Nanobody variants against an actinomycete DUF402 protein

The target is a DUF402 domain-containing protein from Actinomycetes.

Target sequence: MSDRRWRPGETVVERFHRPDGSIGQIHPLRVLEDDGRVLLAWLPAGTPIVGSRLADGRLMRDAPLEQRFRIPRVPVADSWHGASTLRRIPEDEWSSVWWFFDLEGRFKNWYVNLEIPLGRTPGAVDRIDGVLDVVVERDGSWRWDDEDEAEAALEVGRLTLDQFDRLRAEGERIGALAERGAYPFDGTGTDFRPDAGWPAPELPAELSPRSGGGSAPARR

Starting nanobody, numbered sequentially rather than by an antibody scheme: EVQLVESGGGVVQPGGSLRLSCAASGFIDSILIVYWYRQAAGIERELIADITSLGTTDYVDSVKGRFTISRDNSENTMYLQMNSLRAEDTGLYYCAALILLVPNPSDLYWGQGTLVTVSS

Predicted structure:
């Protein structure tokens, strides 16, 4: 486990690695709490991020499943829009739990990203996205998300069978917590409001993609 | 991509009913929440109801008990049943879908709107 511990109010980044070691998306986070094992942090809607697109300019969801893991991806300047997220990111668990707040500030549901933890470096928490996810509703009901994408990832070797099995096992563990109403699905954090004086976290300047000459396709 | 098309708007007398539809097409597996908003002339767009992918619903107080949001999974269509309509319900009604494919940012996709006029 990393001994790195961030203080409330700091900005750190979450970096989503690919299995080949390249870096995908980078999300700046405002640290709320960190005990060195579990980071609790905030990413408000509208925050600039390093996003990703397929090299042909398409969003991943606009490509057929068989192409999403075969076409190279390029970094793009983007923003975290549509919702704000409170995130619980543990060093020793193959998941992170995101509380989704709509643009009116209402808690809607949890999104549980299944991930392979890679530890911390100065200023960053590092994860490999596991493709497979779990959605947990306020009443404790839950479902798998992106099962077909995860199967496509397995077929092309983006996930090994061992990784896929461990990710599924983590999803089952999360589902059991949700069904029991156990932390983090017990209502903790669902009334969170960011301090009005906290600025949005900022990407470090050296990490921001250049936007000169071309336009990324518009998001709606 | 996701596209949303609203339908079902029209002119109705106070106390009447209308059923709005929001038909979704494209990559709909990533829809996390569908919202209904409305906008009266000169007023900011107002959230009125929403439904999650597993059917959890929320309503603002002004429509509780009169409006019901629902979904038809077989046709990827969301509905807003509006009963006991009032003059203040007049406005342009939009559906919107929140799309999430983590770690990508969420996207909020909007329909073009359907007009509801409540007048005697």

All structures and binding effects described here are computed predictions, not experimental measurements.

Trial 1 makes the edit N104→D in CDR3. With it in place, predicted binding rises. The asparagine only hydrogen-bonds to target Q25. The aspartate lies against target L59, M60 and R61, hydrogen-bonds to the backbone of the last two, and forms a salt bridge with R61. A carboxylate probably suits this helical spot because it can pair with both backbone amides and an arginine. This variant becomes the current lead.

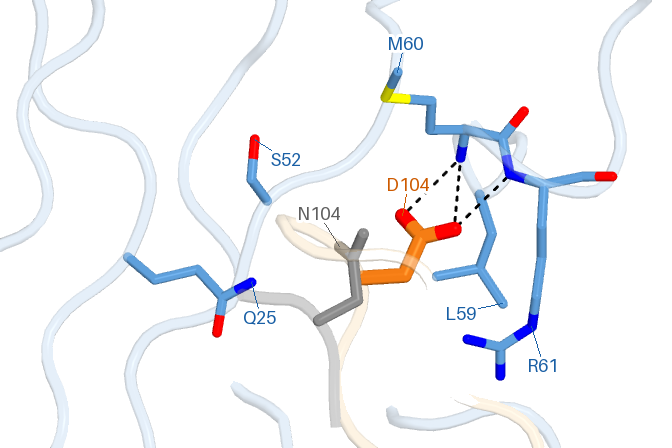
N104→D near target Q25, L59, M60 and R61, with the old side chain gray, the new one orange and target residues blue. Each close-up shows one of several predicted models, with close polar atoms joined by dashes; a bond that most other predictions lack is treated as absent in the text.

Trial 2 combines D58→E in CDR2 with P103→Y and L108→Y in CDR3. In this variant, the modelled interaction is greatly weakened, and no reliable pose emerges. In the current lead, binder D58 forms salt bridges with target K108 and R138, binder P103 rests on target Q25 and M60, and binder L108 grazes target G82 and L103. All three side chains grow, so crowding is plausible, but no single edit can be blamed.

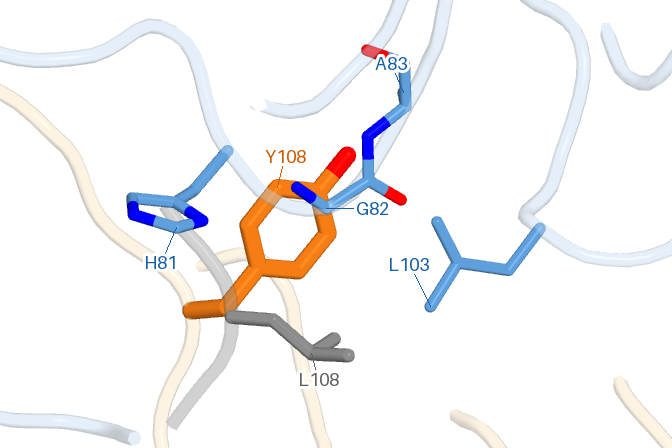
L108→Y laid onto the earlier pose, beside target H81, G82, A83 and L103.

Trial 3 makes Y35→F in CDR1. The target is predicted to be engaged far worse than by the current lead. The tyrosine sits against target D102, while the variant cannot be placed with confidence. Only a hydroxyl is removed, which suggests that a polar ring tip matters beside this acidic loop residue.

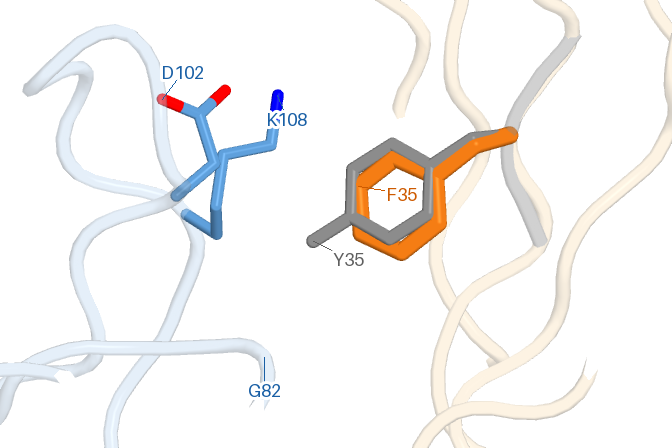
Y35→F overlaid on the earlier pose, with target G82, D102 and K108.

Trial 4 makes P103→D in CDR3, and computed binding rises. The proline touches target Q25 and M60, with a backbone hydrogen bond to Q25. The aspartate keeps the M60 contact, bonds through its backbone to target S52, and adds a salt bridge to target R73. Pairing with this strand arginine is the likely benefit, although neighbouring CDR3 contacts also rearrange. The edit joins N104→D in the current lead.

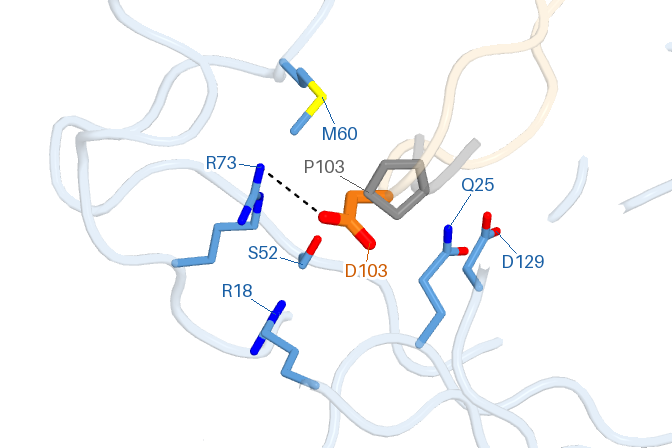
P103→D among target Q25, S52, M60 and R73.

Trial 5 makes D104→G in CDR3. In this variant, the predicted interaction is weakened. Glycine retains the backbone hydrogen bond to target Q25 but gives up the packing, hydrogen bonds and salt bridge along target L59 to R61. Binder I99 and L101 also lose contacts with that segment, so the aspartate appears to hold more of the loop than its own position. D104 stays.

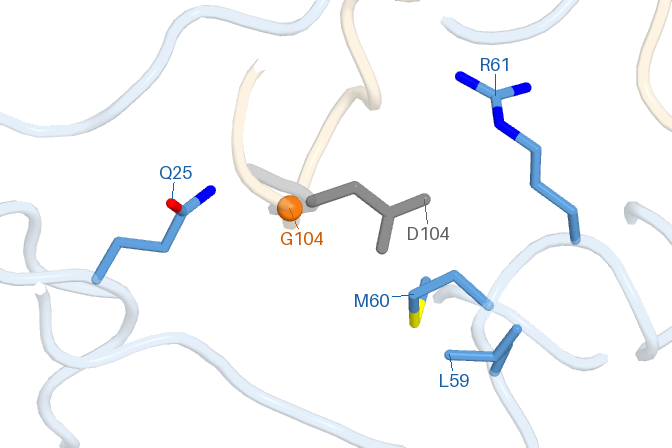
D104→G beside target Q25, L59, M60 and R61.

Trial 6 makes P105→V in CDR3. The variant is expected to engage the target far worse than the current lead does. Proline rests on target I49 and makes a backbone hydrogen bond to target R61, whereas valine only brushes its surroundings. Binder I99 and L101 lose contacts too. Both side chains are small and nonpolar, so the likelier loss is the backbone constraint of the proline ring.

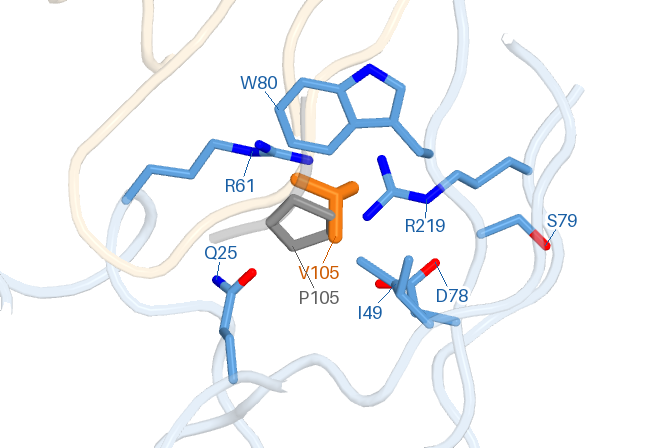
P105→V with target Q25, I49, R61, D78 and W80.

Trial 7 makes L101→I in CDR3. With this edit, predicted binding stays about level. Both isomers lie against target M60, R61 and E149, suggesting that this patch accepts an aliphatic side chain with either branching pattern. The edit is not carried forward.

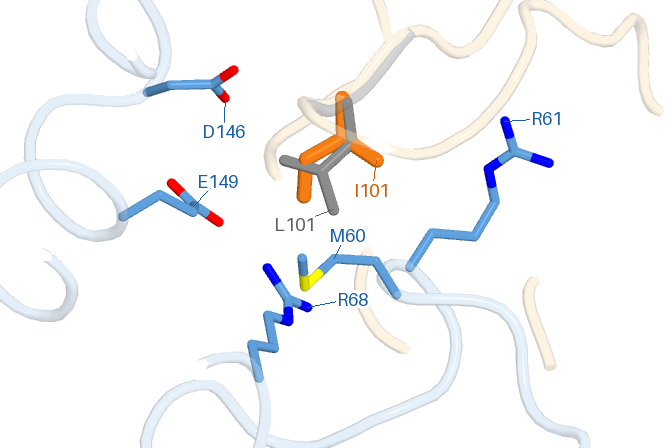
L101→I against target M60, R61 and E149.

Trial 8 makes P105→W in CDR3, and the computed interaction is weakened. In place of proline's contacts with target I49 and R61, the indole reaches target F16, Q25, H27, W80, W98 and N113 and hydrogen-bonds to Q25. Meanwhile binder L98, I99 and L100 lose their respective contacts with target A83, R61 and W80. The aromatic packing may only partly repay a change in loop shape. Proline is retained.

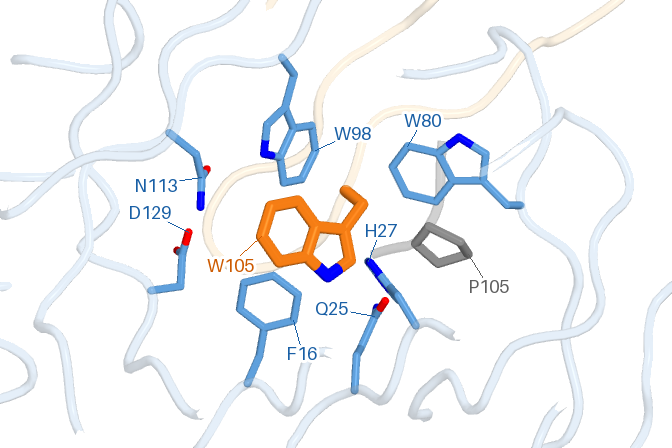
P105→W among target F16, Q25, H27, W80, W98 and N113.

Trial 9 combines I33→Y in CDR1, L54→G in CDR2 and S106→I in CDR3. With these in place, the target is predicted to be engaged better than by the current lead. Binder Y33 keeps isoleucine's contact with target K108, adds target F100 and N109, and hydrogen-bonds to N109. Binder G54 gives up leucine's packing on target E137 and S141 to R143 for a backbone hydrogen bond to E137. Binder I106 trades serine's hydrogen bonds to target H81 for packing across target W80, H81 and F100.

Fuller cover of the target's aromatic surface is a reasonable explanation, but the contributions cannot be separated. All three edits enter the current lead.

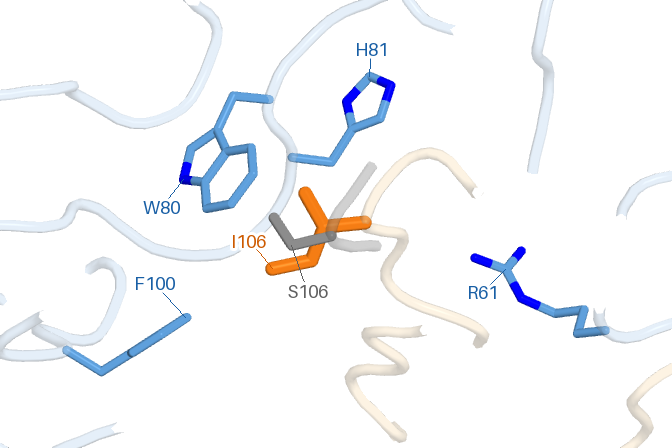
S106→I with target R61, W80, H81 and F100.

Trial 10 makes G54→K in CDR2, and predicted binding falls sharply. The backbone hydrogen bond to target E137 disappears, and the lysine lies against target R143. The nanobody shifts, taking binder L32 and Y33 off target F100. A long, positive side chain may be poorly suited beside that arginine, and the turn may also benefit from glycine's flexibility. G54 stays.

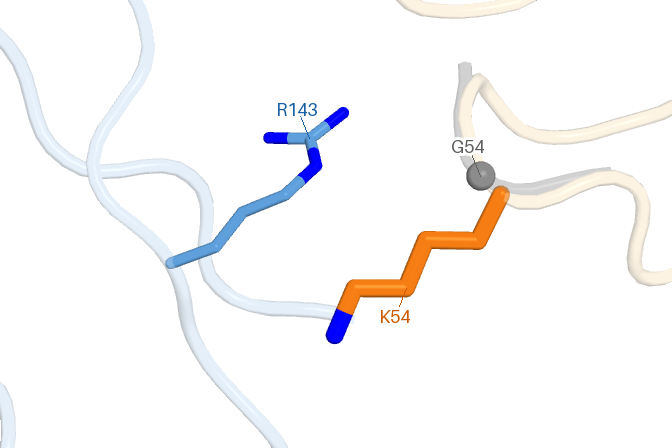
G54→K beside target R143, with the old binder laid onto the new pose.

Trial 11 combines G54→I in CDR2 with L100→N and L108→I in CDR3. In this variant, the modelled interaction is weakened. Binder I54 touches target E137 without glycine's hydrogen bond. Binder N100 replaces leucine's packing on target F100 and Y111 with hydrogen bonds to target Y111, D145 and D146. Binder I108 keeps target G82 and adds H81. The pose moves, and binder L32 and Y33 leave target F100. Uncovering that ring may be costly, though the loss cannot be assigned to one edit. None is kept.

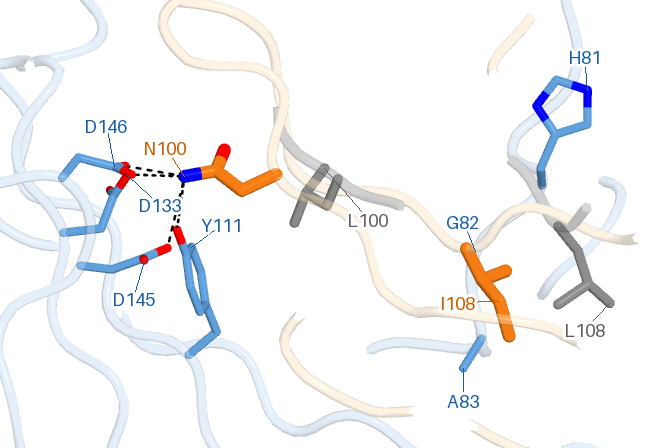
L100→N and L108→I with target H81, G82, Y111, D145 and D146.

Trial 12 makes L108→I alone. The target is predicted to be engaged about as well as by the current lead. Either side chain rests on target G82, and binder F27 loses its contact with target R68 at little apparent cost. This points to the edits at binder positions 54 or 100, or the combination, as the trouble in trial 11. Leucine remains.

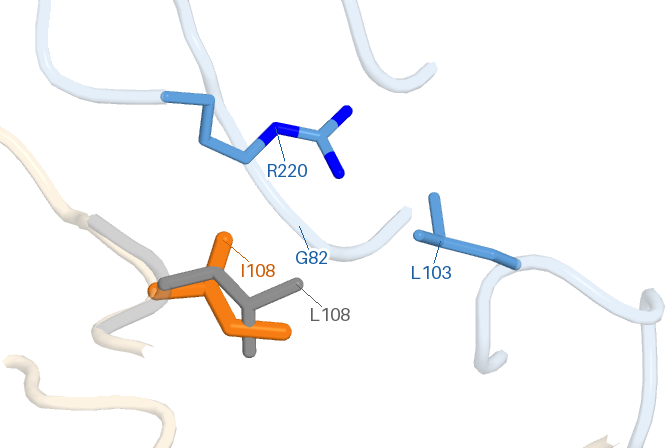
L108→I near target G82, L103 and R220.

Trial 13 makes Y33→E in CDR1. With it in place, computed binding falls steeply. The tyrosine covers target F100, K108 and N109 and hydrogen-bonds to N109. In a shifted pose, the glutamate forms a salt bridge with target R143 but also approaches the like charge of target E137. The new ion pair apparently cannot replace the nonpolar surface that tyrosine, or the earlier isoleucine, provides. The edit is dropped.

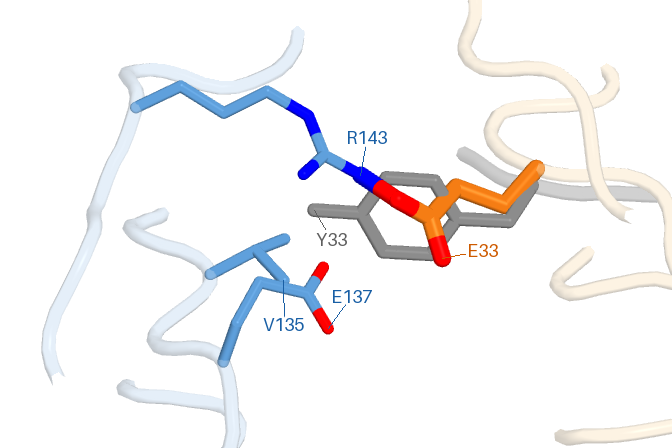
Y33→E near target V135, E137 and R143, with the old binder overlaid on the new pose.

Trial 14 makes P105→R in CDR3. The predicted interaction is greatly weakened, with no dependable placement of the binder. In the current lead, proline sits against target L59 and D78 and keeps its backbone bond to target R61. As with valine and tryptophan, losing the ring may let the loop change shape, and a positive charge near R61 could add to the cost.

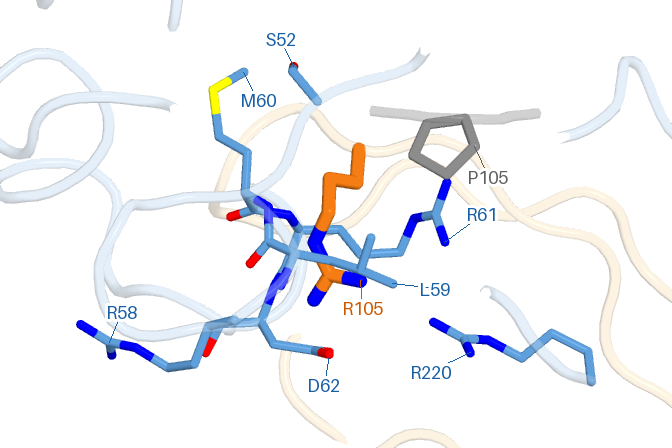
P105→R laid onto the earlier pose, near target R58, L59, R61 and R220.

Trial 15 makes G54→H in CDR2. The variant is expected to engage the target far worse than the current lead does. Histidine lies against target E137 without glycine's backbone bond. The pose shifts, binder T52 and T56 lose their hydrogen bonds to E137, and binder D58 loses its salt bridge to target K108. Glycine seems to let CDR2 sit close to this strand. Earlier leads accommodate leucine here, so the penalty may depend on the kind of side chain or on the accompanying edits.

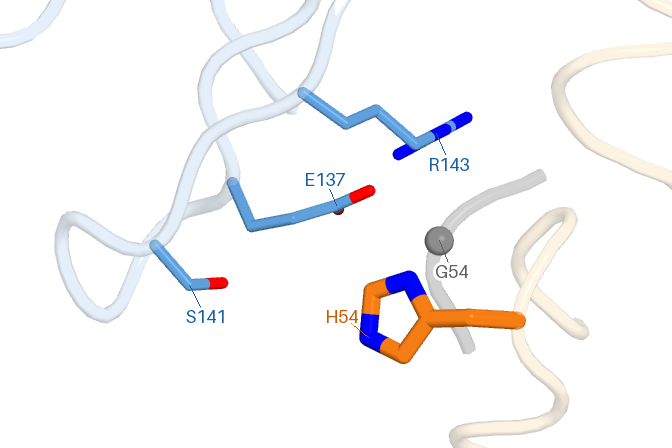
G54→H beside target E137, S141 and R143.

Trial 16 makes F27→L in CDR1, and modelled binding stays roughly level. Phenylalanine lies against target R61 and R68, while leucine scarcely reaches them. These ring contacts therefore seem to contribute little. The current lead is unchanged.

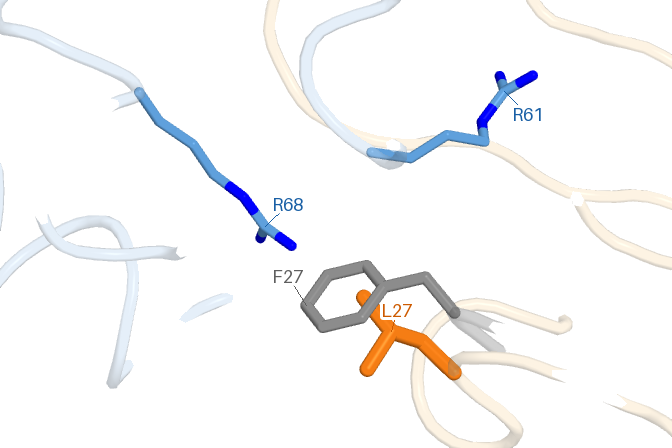
F27→L with target R61 and R68.

Trial 17 makes D104→N in CDR3, restoring the starting residue. In this variant, the predicted interaction is weakened. The asparagine leaves target L59 to R61, instead touching target W98 and hydrogen-bonding to target D129. Binder D103 loses its backbone bond to target S52 and comes near the like charge of D129. Because amide and acid are almost the same size, this comparison supports a role for the negative charge, in agreement with trials 1 and 5. D104 is retained.

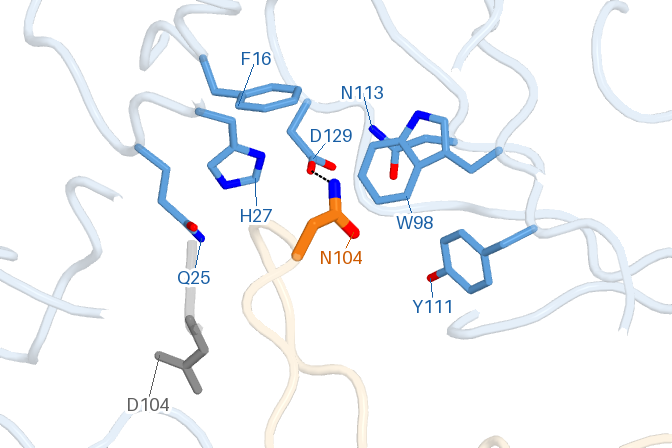
D104→N near target Q25, W98, Y111 and D129, with the old binder laid onto the new pose.

Trial 18 makes Y59→V in CDR2. The target is predicted to be engaged about as well as by the current lead. Both side chains only skim target R106, consistent with a position at the edge of the interface. The edit is not adopted.

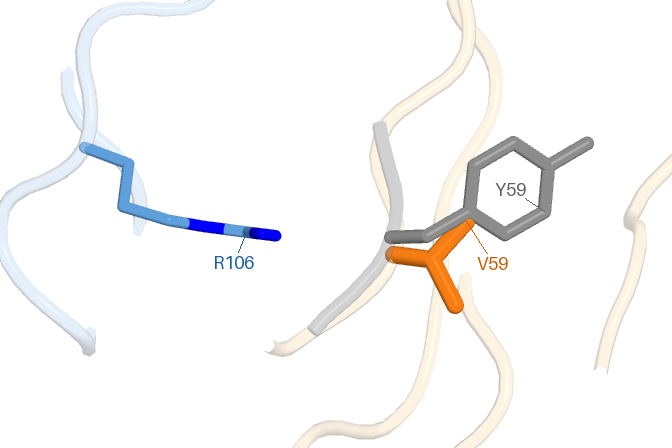
Y59→V beside target R106.

The best design overall is the one from trial 9, which carries I33→Y, L54→G, P103→D, N104→D and S106→I. It is predicted to bind far better than the starting nanobody, and its interface is modelled with confidence.

Final sequence: EVQLVESGGGVVQPGGSLRLSCAASGFIDSILYVYWYRQAAGIERELIADITSGGTTDYVDSVKGRFTISRDNSENTMYLQMNSLRAEDTGLYYCAALILLVDDPIDLYWGQGTLVTVSS

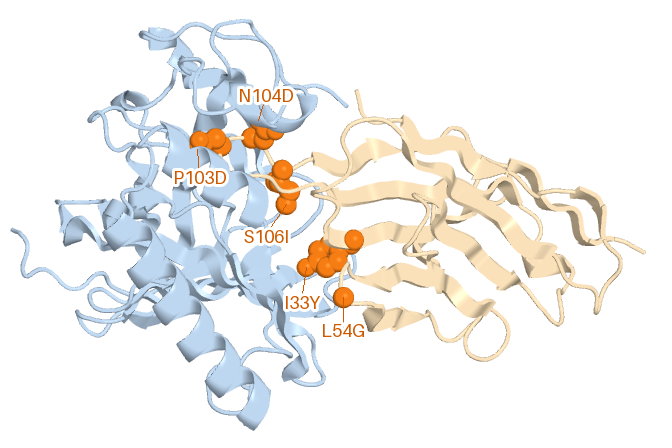
The whole final complex, with the target pale blue, the binder pale orange and side chains that differ from the start as orange spheres.

Against this target, the predictions favor a CDR3 with two adjacent acids followed by a proline. Binder D103 pairs with target R73, and binder D104 engages target R61 and the backbone of M60 and R61. Binder P105 probably holds the loop in shape, and it outperforms valine, tryptophan and arginine.

They also favor nonpolar cover over the target's aromatic W80, F100 and Y111, supplied by binder L32, Y33, L98, L100 and I106, though most of these are not tested singly. In CDR1, tyrosine is preferred to glutamate at position 33 and to phenylalanine at 35. In CDR2, the favored arrangement has binder G54, T52 and T56 hydrogen-bonding to target E137, with binder D58 pairing with target K108 and R138.

The changes to avoid, by these predictions, are removing the charge at binder position 104, replacing P105, putting lysine or histidine at 54, making 33 acidic and stripping the hydroxyl from Y35. Binder positions 27, 59, 101 and 108 accept the aliphatic replacements tried with little predicted effect. New contacts at an edited residue are a poor guide on their own, since several variants gain them while their neighbours lose hold of the target.